User: The target is a DUF6881 domain-containing protein from Pseudomonadota.

Target sequence: MSSYIYSKWHNSPENYPVEFYSELNNDRFETRKVEIFKDGSLGFASQKASSKTTKLGIAAVPPLNEIANQAEFDIKTITPQQFEAKWKEATEK

Starting minibinder: SEDEKLAREVFGDEIIDKNLLDYSEEERKLALEFLSDEIISIIKSSGDDLTKKKLYVKATFFMFRISNPYQLATFRKKLKKLLQ

A model of the two together, with the target as the first chain:
């Protein structure tokens, strides 16, 4: 069963994304994601396709309680519908 | 890709030619730990402070691209301490 999370990266480095929408499998590996950059542009990734600069990571995403202890991030769970809406925005012309 | 080009410049083809997306999820967990240790070792063994700083910037971008920002944040703190 997939998990869906949203996070915001405060003071992210230059050319890094500022917000993330992530779909995770049961082992907490990314199966799809959307990245939002400082200029408002969107990147996306899945196993089948990705935008030029966005890729699925090979590392498991830590549990939310661990991420919440990192001051750089705000993080929360979201619904599959919230993720899918953002996914359609990133992948549809 | 831009990610792959940067990674090959910094860490060499042998590390990058391991195609980590072909690995199982369990193998990818182990591979990331190994790669982060190898990257840290390469940076610590580099010659001067300027070279280390350039490698730090490229290494953090590579780790971000192959992992996630949450693991990157942990990696950056560890690397910063080791390179001071």
């Amino acid at each position: 069963m997939s998990s869906y999370i949203y996070s915001k990266w405060h003071n992210s480095p230059e050319n890094y994304p500022v917000e993330f929408y992530s779909e995770l499998n049961n082992d907490r590996f990314e199966t799809r994601k959307v990245e939002i950059f400082k200029d408002g542009s969107l990147g996306f990734a899945s196993q089948k396709a990705s935008s030029k600069t966005t890729k699925l990571g090979i590392a498991a995403v830590p549990p939310l309680n661990e991420i919440a202890n990192q001051a750089e991030f705000d993080i929360k769970t979201i619904t599959p519908q919230q993720f899918e809406a953002k996914w359609k925005e990133a992948t549809e012309k | 890709s831009e990610d792959e080009k940067l990674a090959r410049e910094v860490f060499g083809d042998e590390i990058i030619d391991k195609n980590l997306l072909d690995y199982s999820e369990e193998e990818r967990k182990l591979a990331l730990e190994f790669l982060s240790d190898e990257i840290i070792s390469i940076i610590k063994s580099s010659g001067d402070d300027l070279t280390k700083k350039k490698l730090y910037v490229k290494a953090t971008f590579f780790m971000f691209r192959i992992s996630n920002p949450y693991q990157l944040a942990t990696f950056r703190k560890k690397l910063k301490k080791l390179l001071q």

None of these binders has been made or tested, so all structures and binding effects are predictions.

Binder K29, in helix 3, has no steady contact with the target. Is K29R likely to reinforce the interaction?

Advisor: No, it is predicted to stay much as it is. Arginine keeps the positive charge and likewise finds no lasting partner. The starting sequence remains the working design.

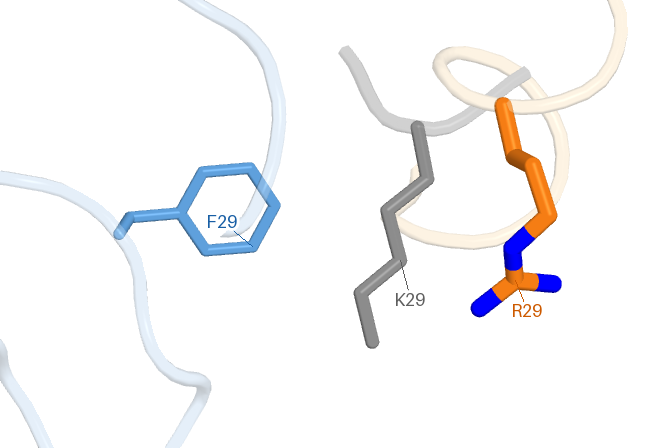
K29R near target F29, with the old side chain in gray, the new one in orange and target residues in blue. Throughout, dashed lines are the polar contacts of just the one model drawn; the text counts only contacts that most of the models share.

User: L50, in helix 4, also lacks a steady target contact. What does L50E do to affinity?

Advisor: It raises predicted affinity. The glutamate doesn't engage the target either, so contacts don't explain the gain. L50E enters the working design.

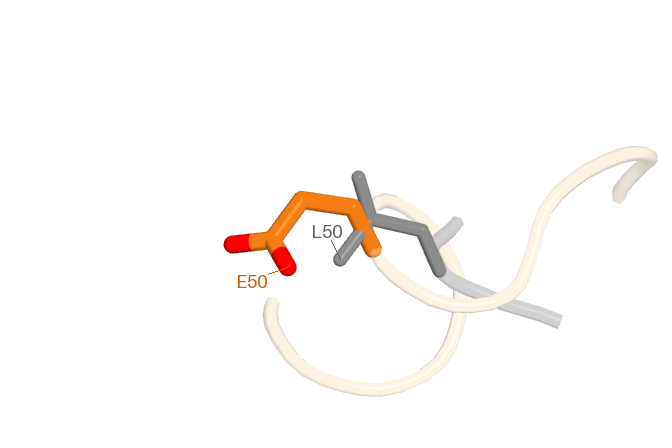
L50E, with no target residue close enough to draw.

User: P69, in helix 5, nestles against target W9, F20 and F73. How's binding affected by P69F?

Advisor: Very negatively, in the predictions. This variant can't be placed on the target with confidence. Compact, rigid proline probably fits that aromatic cluster in a way phenylalanine can't copy.

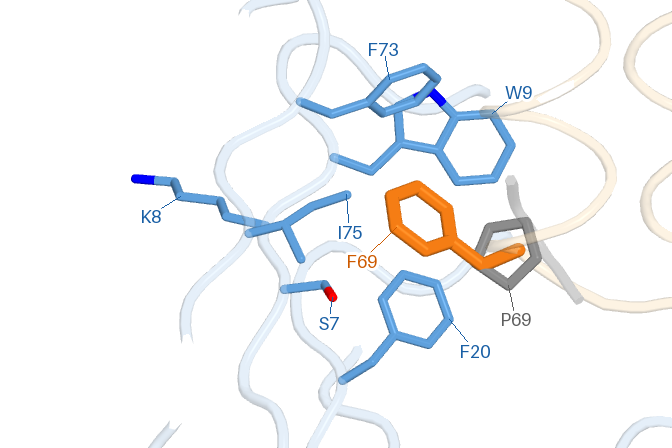
P69F among target residues including W9, F20 and F73.

User: T60, in helix 4, only grazes target Y16. Is T60L likely to reinforce the interaction?

Advisor: No, it is expected to undermine it. L60 makes a backbone hydrogen bond to target Y16, so the contacts leave the decline unexplained. T60 stays.

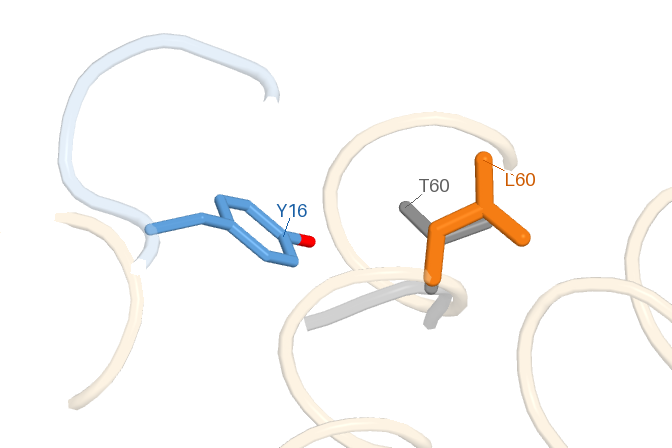
T60L beside target Y16.

User: Back at the proline against target W9, F20 and F73, what does P69S do to affinity?

Advisor: It lowers predicted affinity sharply, and no reliable bound arrangement emerges. Since a small polar residue and a large aromatic both fare badly, proline's particular shape and backbone constraint seem to matter more than size alone.

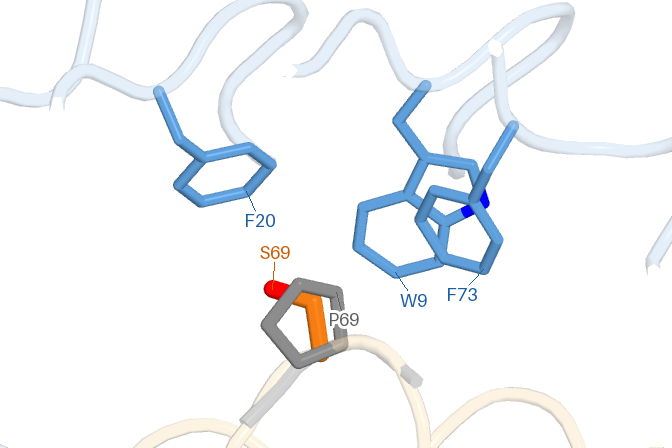
P69S with target W9, F20 and F73.

User: Y70, in helix 5, touches target S7, V61, P62, I67 and F73, with a hydrogen bond to S7 and a backbone one to Q70. How's binding affected by Y70K?

Advisor: Predicted binding suffers badly, and the binder's placement becomes uncertain. A flexible, charged lysine is probably a poor substitute for a ring that fills this largely hydrophobic site while offering it a hydroxyl.

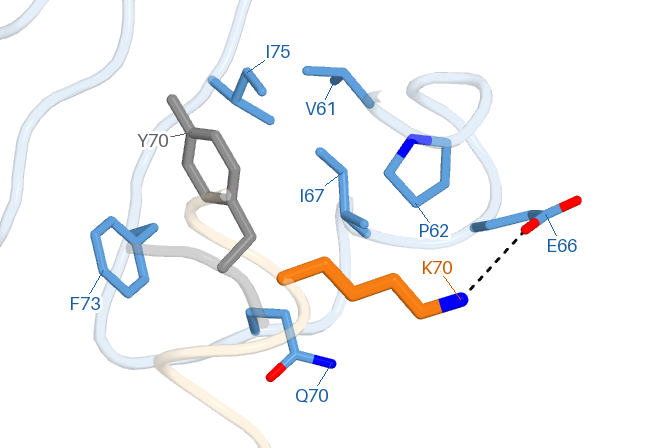
Y70K with target residues including V61, P62, I67 and F73.

User: F64, in helix 4, lies against target W9, Y16, P17 and F20. Is F64M likely to strengthen the interaction?

Advisor: No, it is predicted to weaken it. Of those partners, methionine keeps only Y16. Elsewhere, binder I66, A73 and R76 gain packing while L21 and R28 lose some. The target's cluster of rings appears to prefer a broad aromatic face.

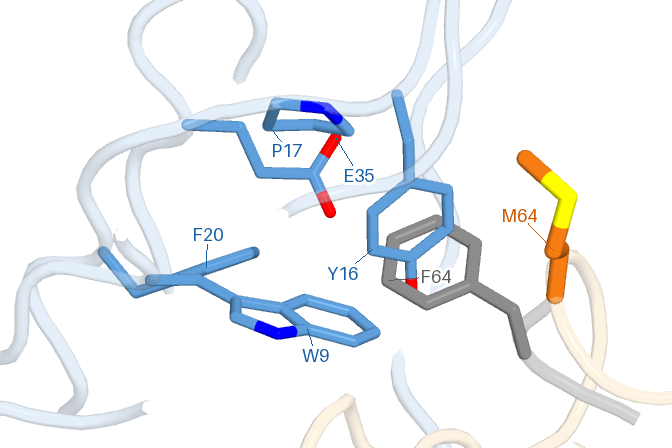
F64M with target W9, Y16, P17, F20 and E35.

User: What does Y70I do to affinity, replacing the tyrosine that bonds to target S7 and rests on the nearby hydrophobic residues?

Advisor: It lowers computed affinity greatly, leaving no trustworthy pose. Hydrophobicity alone seems insufficient, as branched isoleucine lacks tyrosine's reach, flatness and hydroxyl.

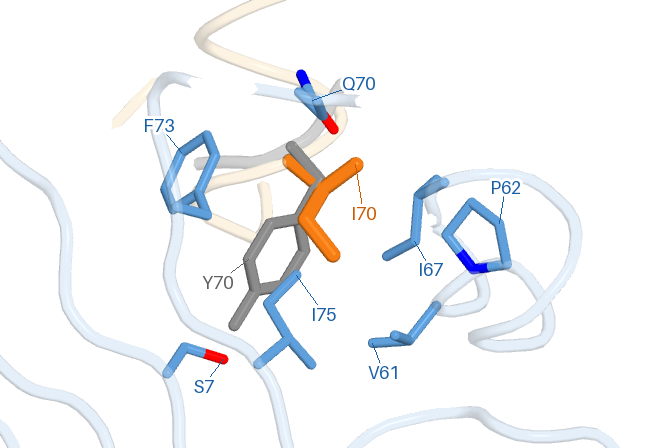
Y70I with target residues including S7, V61, P62 and F73.

User: F61, in helix 4, leans on target Y16 and makes a backbone hydrogen bond to it. How's binding affected by F61M?

Advisor: Negatively, as modelled. The hydrogen bond survives, but the packing on Y16 goes, as does binder L21's contact with target L56. Ring-against-ring contact is probably what phenylalanine adds. The working design still carries only L50E.

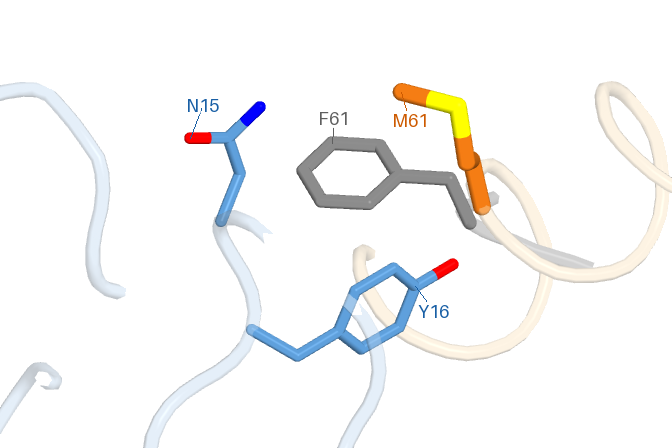
F61M beside target N15 and Y16.

User: E25, in helix 3, touches target F29 and D27, close to the latter's negative charge. Is E25P likely to reinforce the interaction?

Advisor: Yes, it is predicted to. Proline keeps the contact with target F29 and drops the one with D27. Relief of charge repulsion is a plausible cause, though a stiffer backbone may also help. E25P joins L50E in the working design.

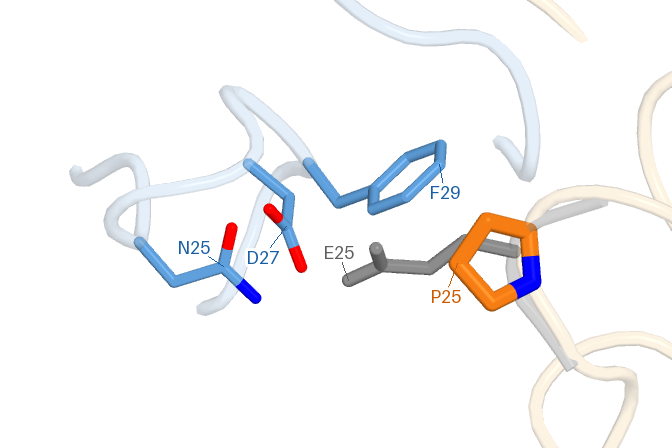
E25P with target N25, D27 and F29.

User: K18 sits in a loop, with no lasting target contact. What does K18V do to affinity?

Advisor: It lowers predicted affinity. Valine makes no steady contact either, so the interface offers no explanation. K18 stays.

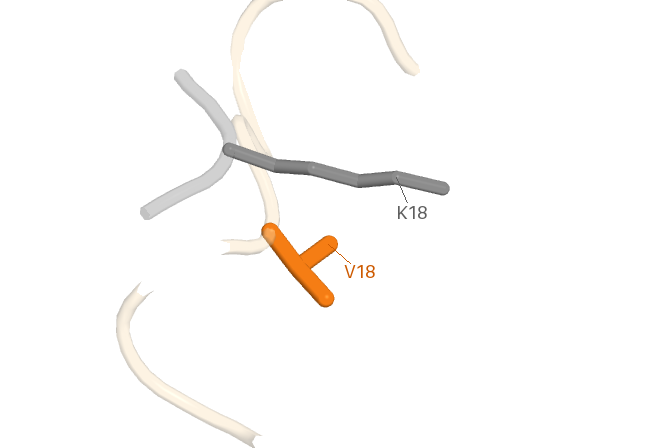
K18V, with the old binder laid onto the new pose and no target residue near enough to draw.

User: How's binding affected by Y70L, at the tyrosine held among target S7, V61, P62, I67 and F73?

Advisor: Modelled binding falls steeply, with no dependable placement. Leucine, isoleucine and lysine all fall far short, suggesting that the site needs tyrosine's ring, its hydroxyl or both. These variants don't separate the two.

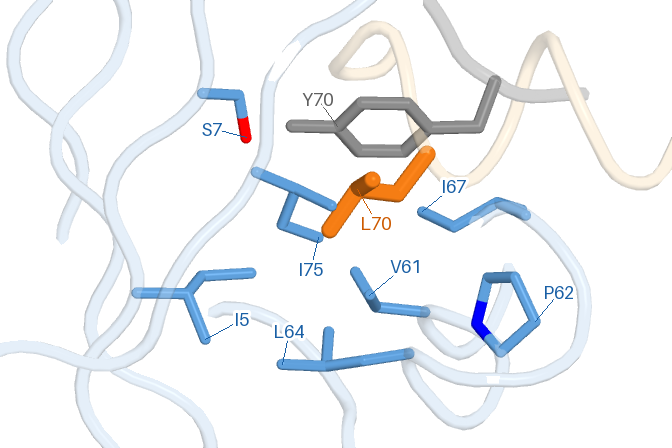
Y70L with target residues including S7, V61, P62 and I67.

User: L72, in helix 5, rests on target Y16. Is L72A likely to reinforce the interaction?

Advisor: Yes, a stronger interaction is expected. Alanine itself just brushes target W9, but binder T60 gains a backbone hydrogen bond to target Y16, and binder Y70 and A73 reach target I75 and W9, respectively. Binder N68 loses its hydrogen bond to the backbone of target A59. The smaller side chain may let its neighbours settle closer. The working design takes up L72A.

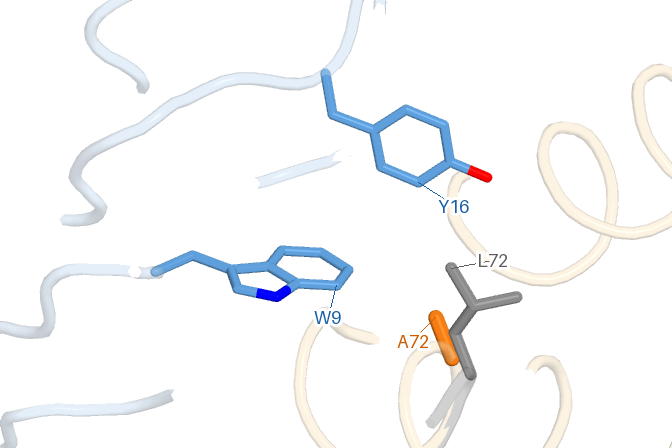
L72A with target W9 and Y16.

User: Loop residue K18 still has no steady target partner. What does K18V do to affinity in this new background?

Advisor: It again lowers predicted affinity, with valine finding no partner. Binder L21 and N68 gain contacts while R65 and A73 lose some, which gives no clear cause. Lysine may simply suit the binder's own loop better.

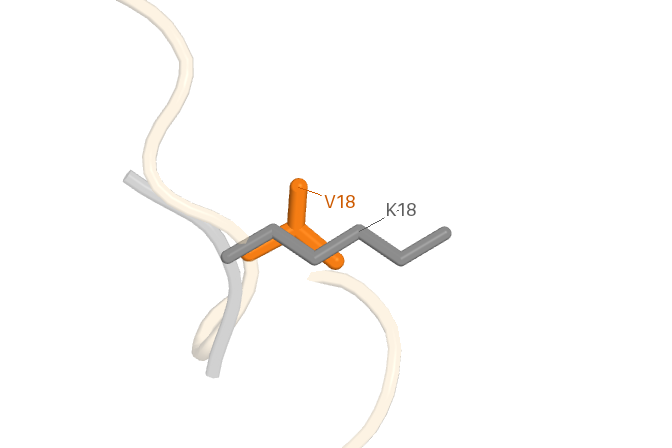
K18V, with no target residue within drawing distance.

User: How's binding affected by F64V, at the ring lying against target W9, Y16, P17 and F20?

Advisor: Very negatively, by prediction. Valine keeps target W9 and Y16 but loses P17 and F20, and contacts shift elsewhere, with binder L21 moving from target L56 to I58. Methionine also misses P17 and F20, so spanning the whole cluster probably matters. F64 stays.

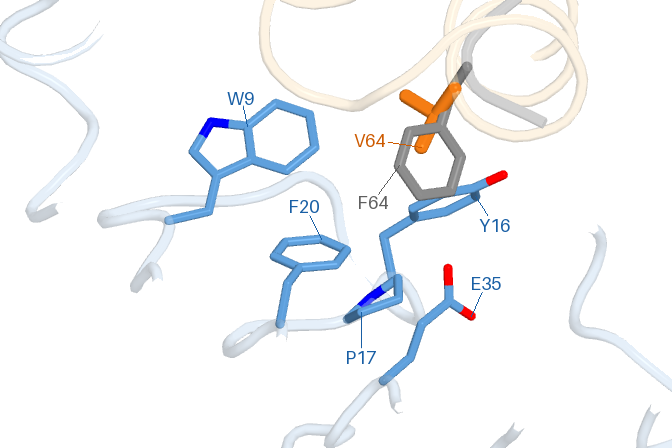
F64V with target W9, Y16, P17, F20 and E35.

User: E14, in helix 2, makes no steady target contact. Is E14K likely to reinforce the interaction?

Advisor: No, predicted binding is about the same. Lysine doesn't engage the target either. Binder D3 gains a salt bridge with target K55, while binder R65 loses both its bridge to target E35 and its closeness to the like-charged K33. These shifts may offset one another, and the edit isn't kept.

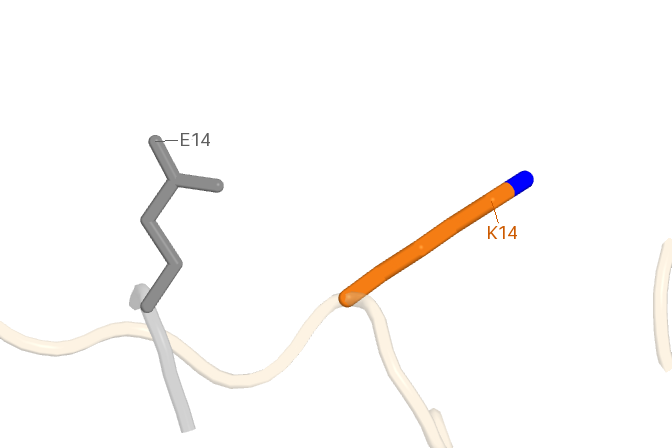
E14K, with the old binder laid onto the new pose and no target residue near enough to draw.

User: Which design comes out best overall?

Advisor: The working design with L50E, E25P and L72A, which is predicted to bind far better than the start.

Final sequence: SEDEKLAREVFGDEIIDKNLLDYSPEERKLALEFLSDEIISIIKSSGDDETKKKLYVKATFFMFRISNPYQAATFRKKLKKLLQ

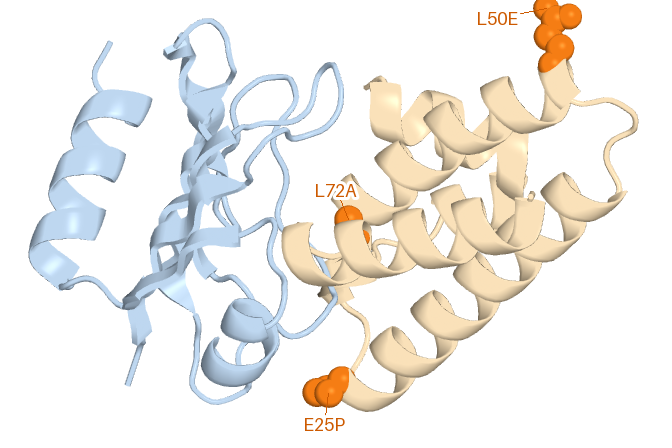
The whole final complex, with the target pale blue, the binder pale orange and side chains that differ from the start as orange spheres.

User: What does this target want from a binder?

Advisor: The predictions favor an interface carried by rings at binder positions 64, 69 and 70. Phenylalanine at 64 spans target W9, Y16, P17 and F20. Proline at 69 fits against target W9, F20 and F73. Tyrosine at 70 fills a hydrophobic site and hydrogen-bonds to target S7. Binder F61 supports them with an aromatic face against target Y16.

Around that core, they favor a small alanine at binder position 72, an uncharged proline at 25 and, for reasons the contacts don't reveal, glutamate at 50 and lysine at 18. They argue against replacing the binder's P69, trading its interface aromatics for non-aromatic side chains, putting leucine at 60, or placing a negative charge beside target D27.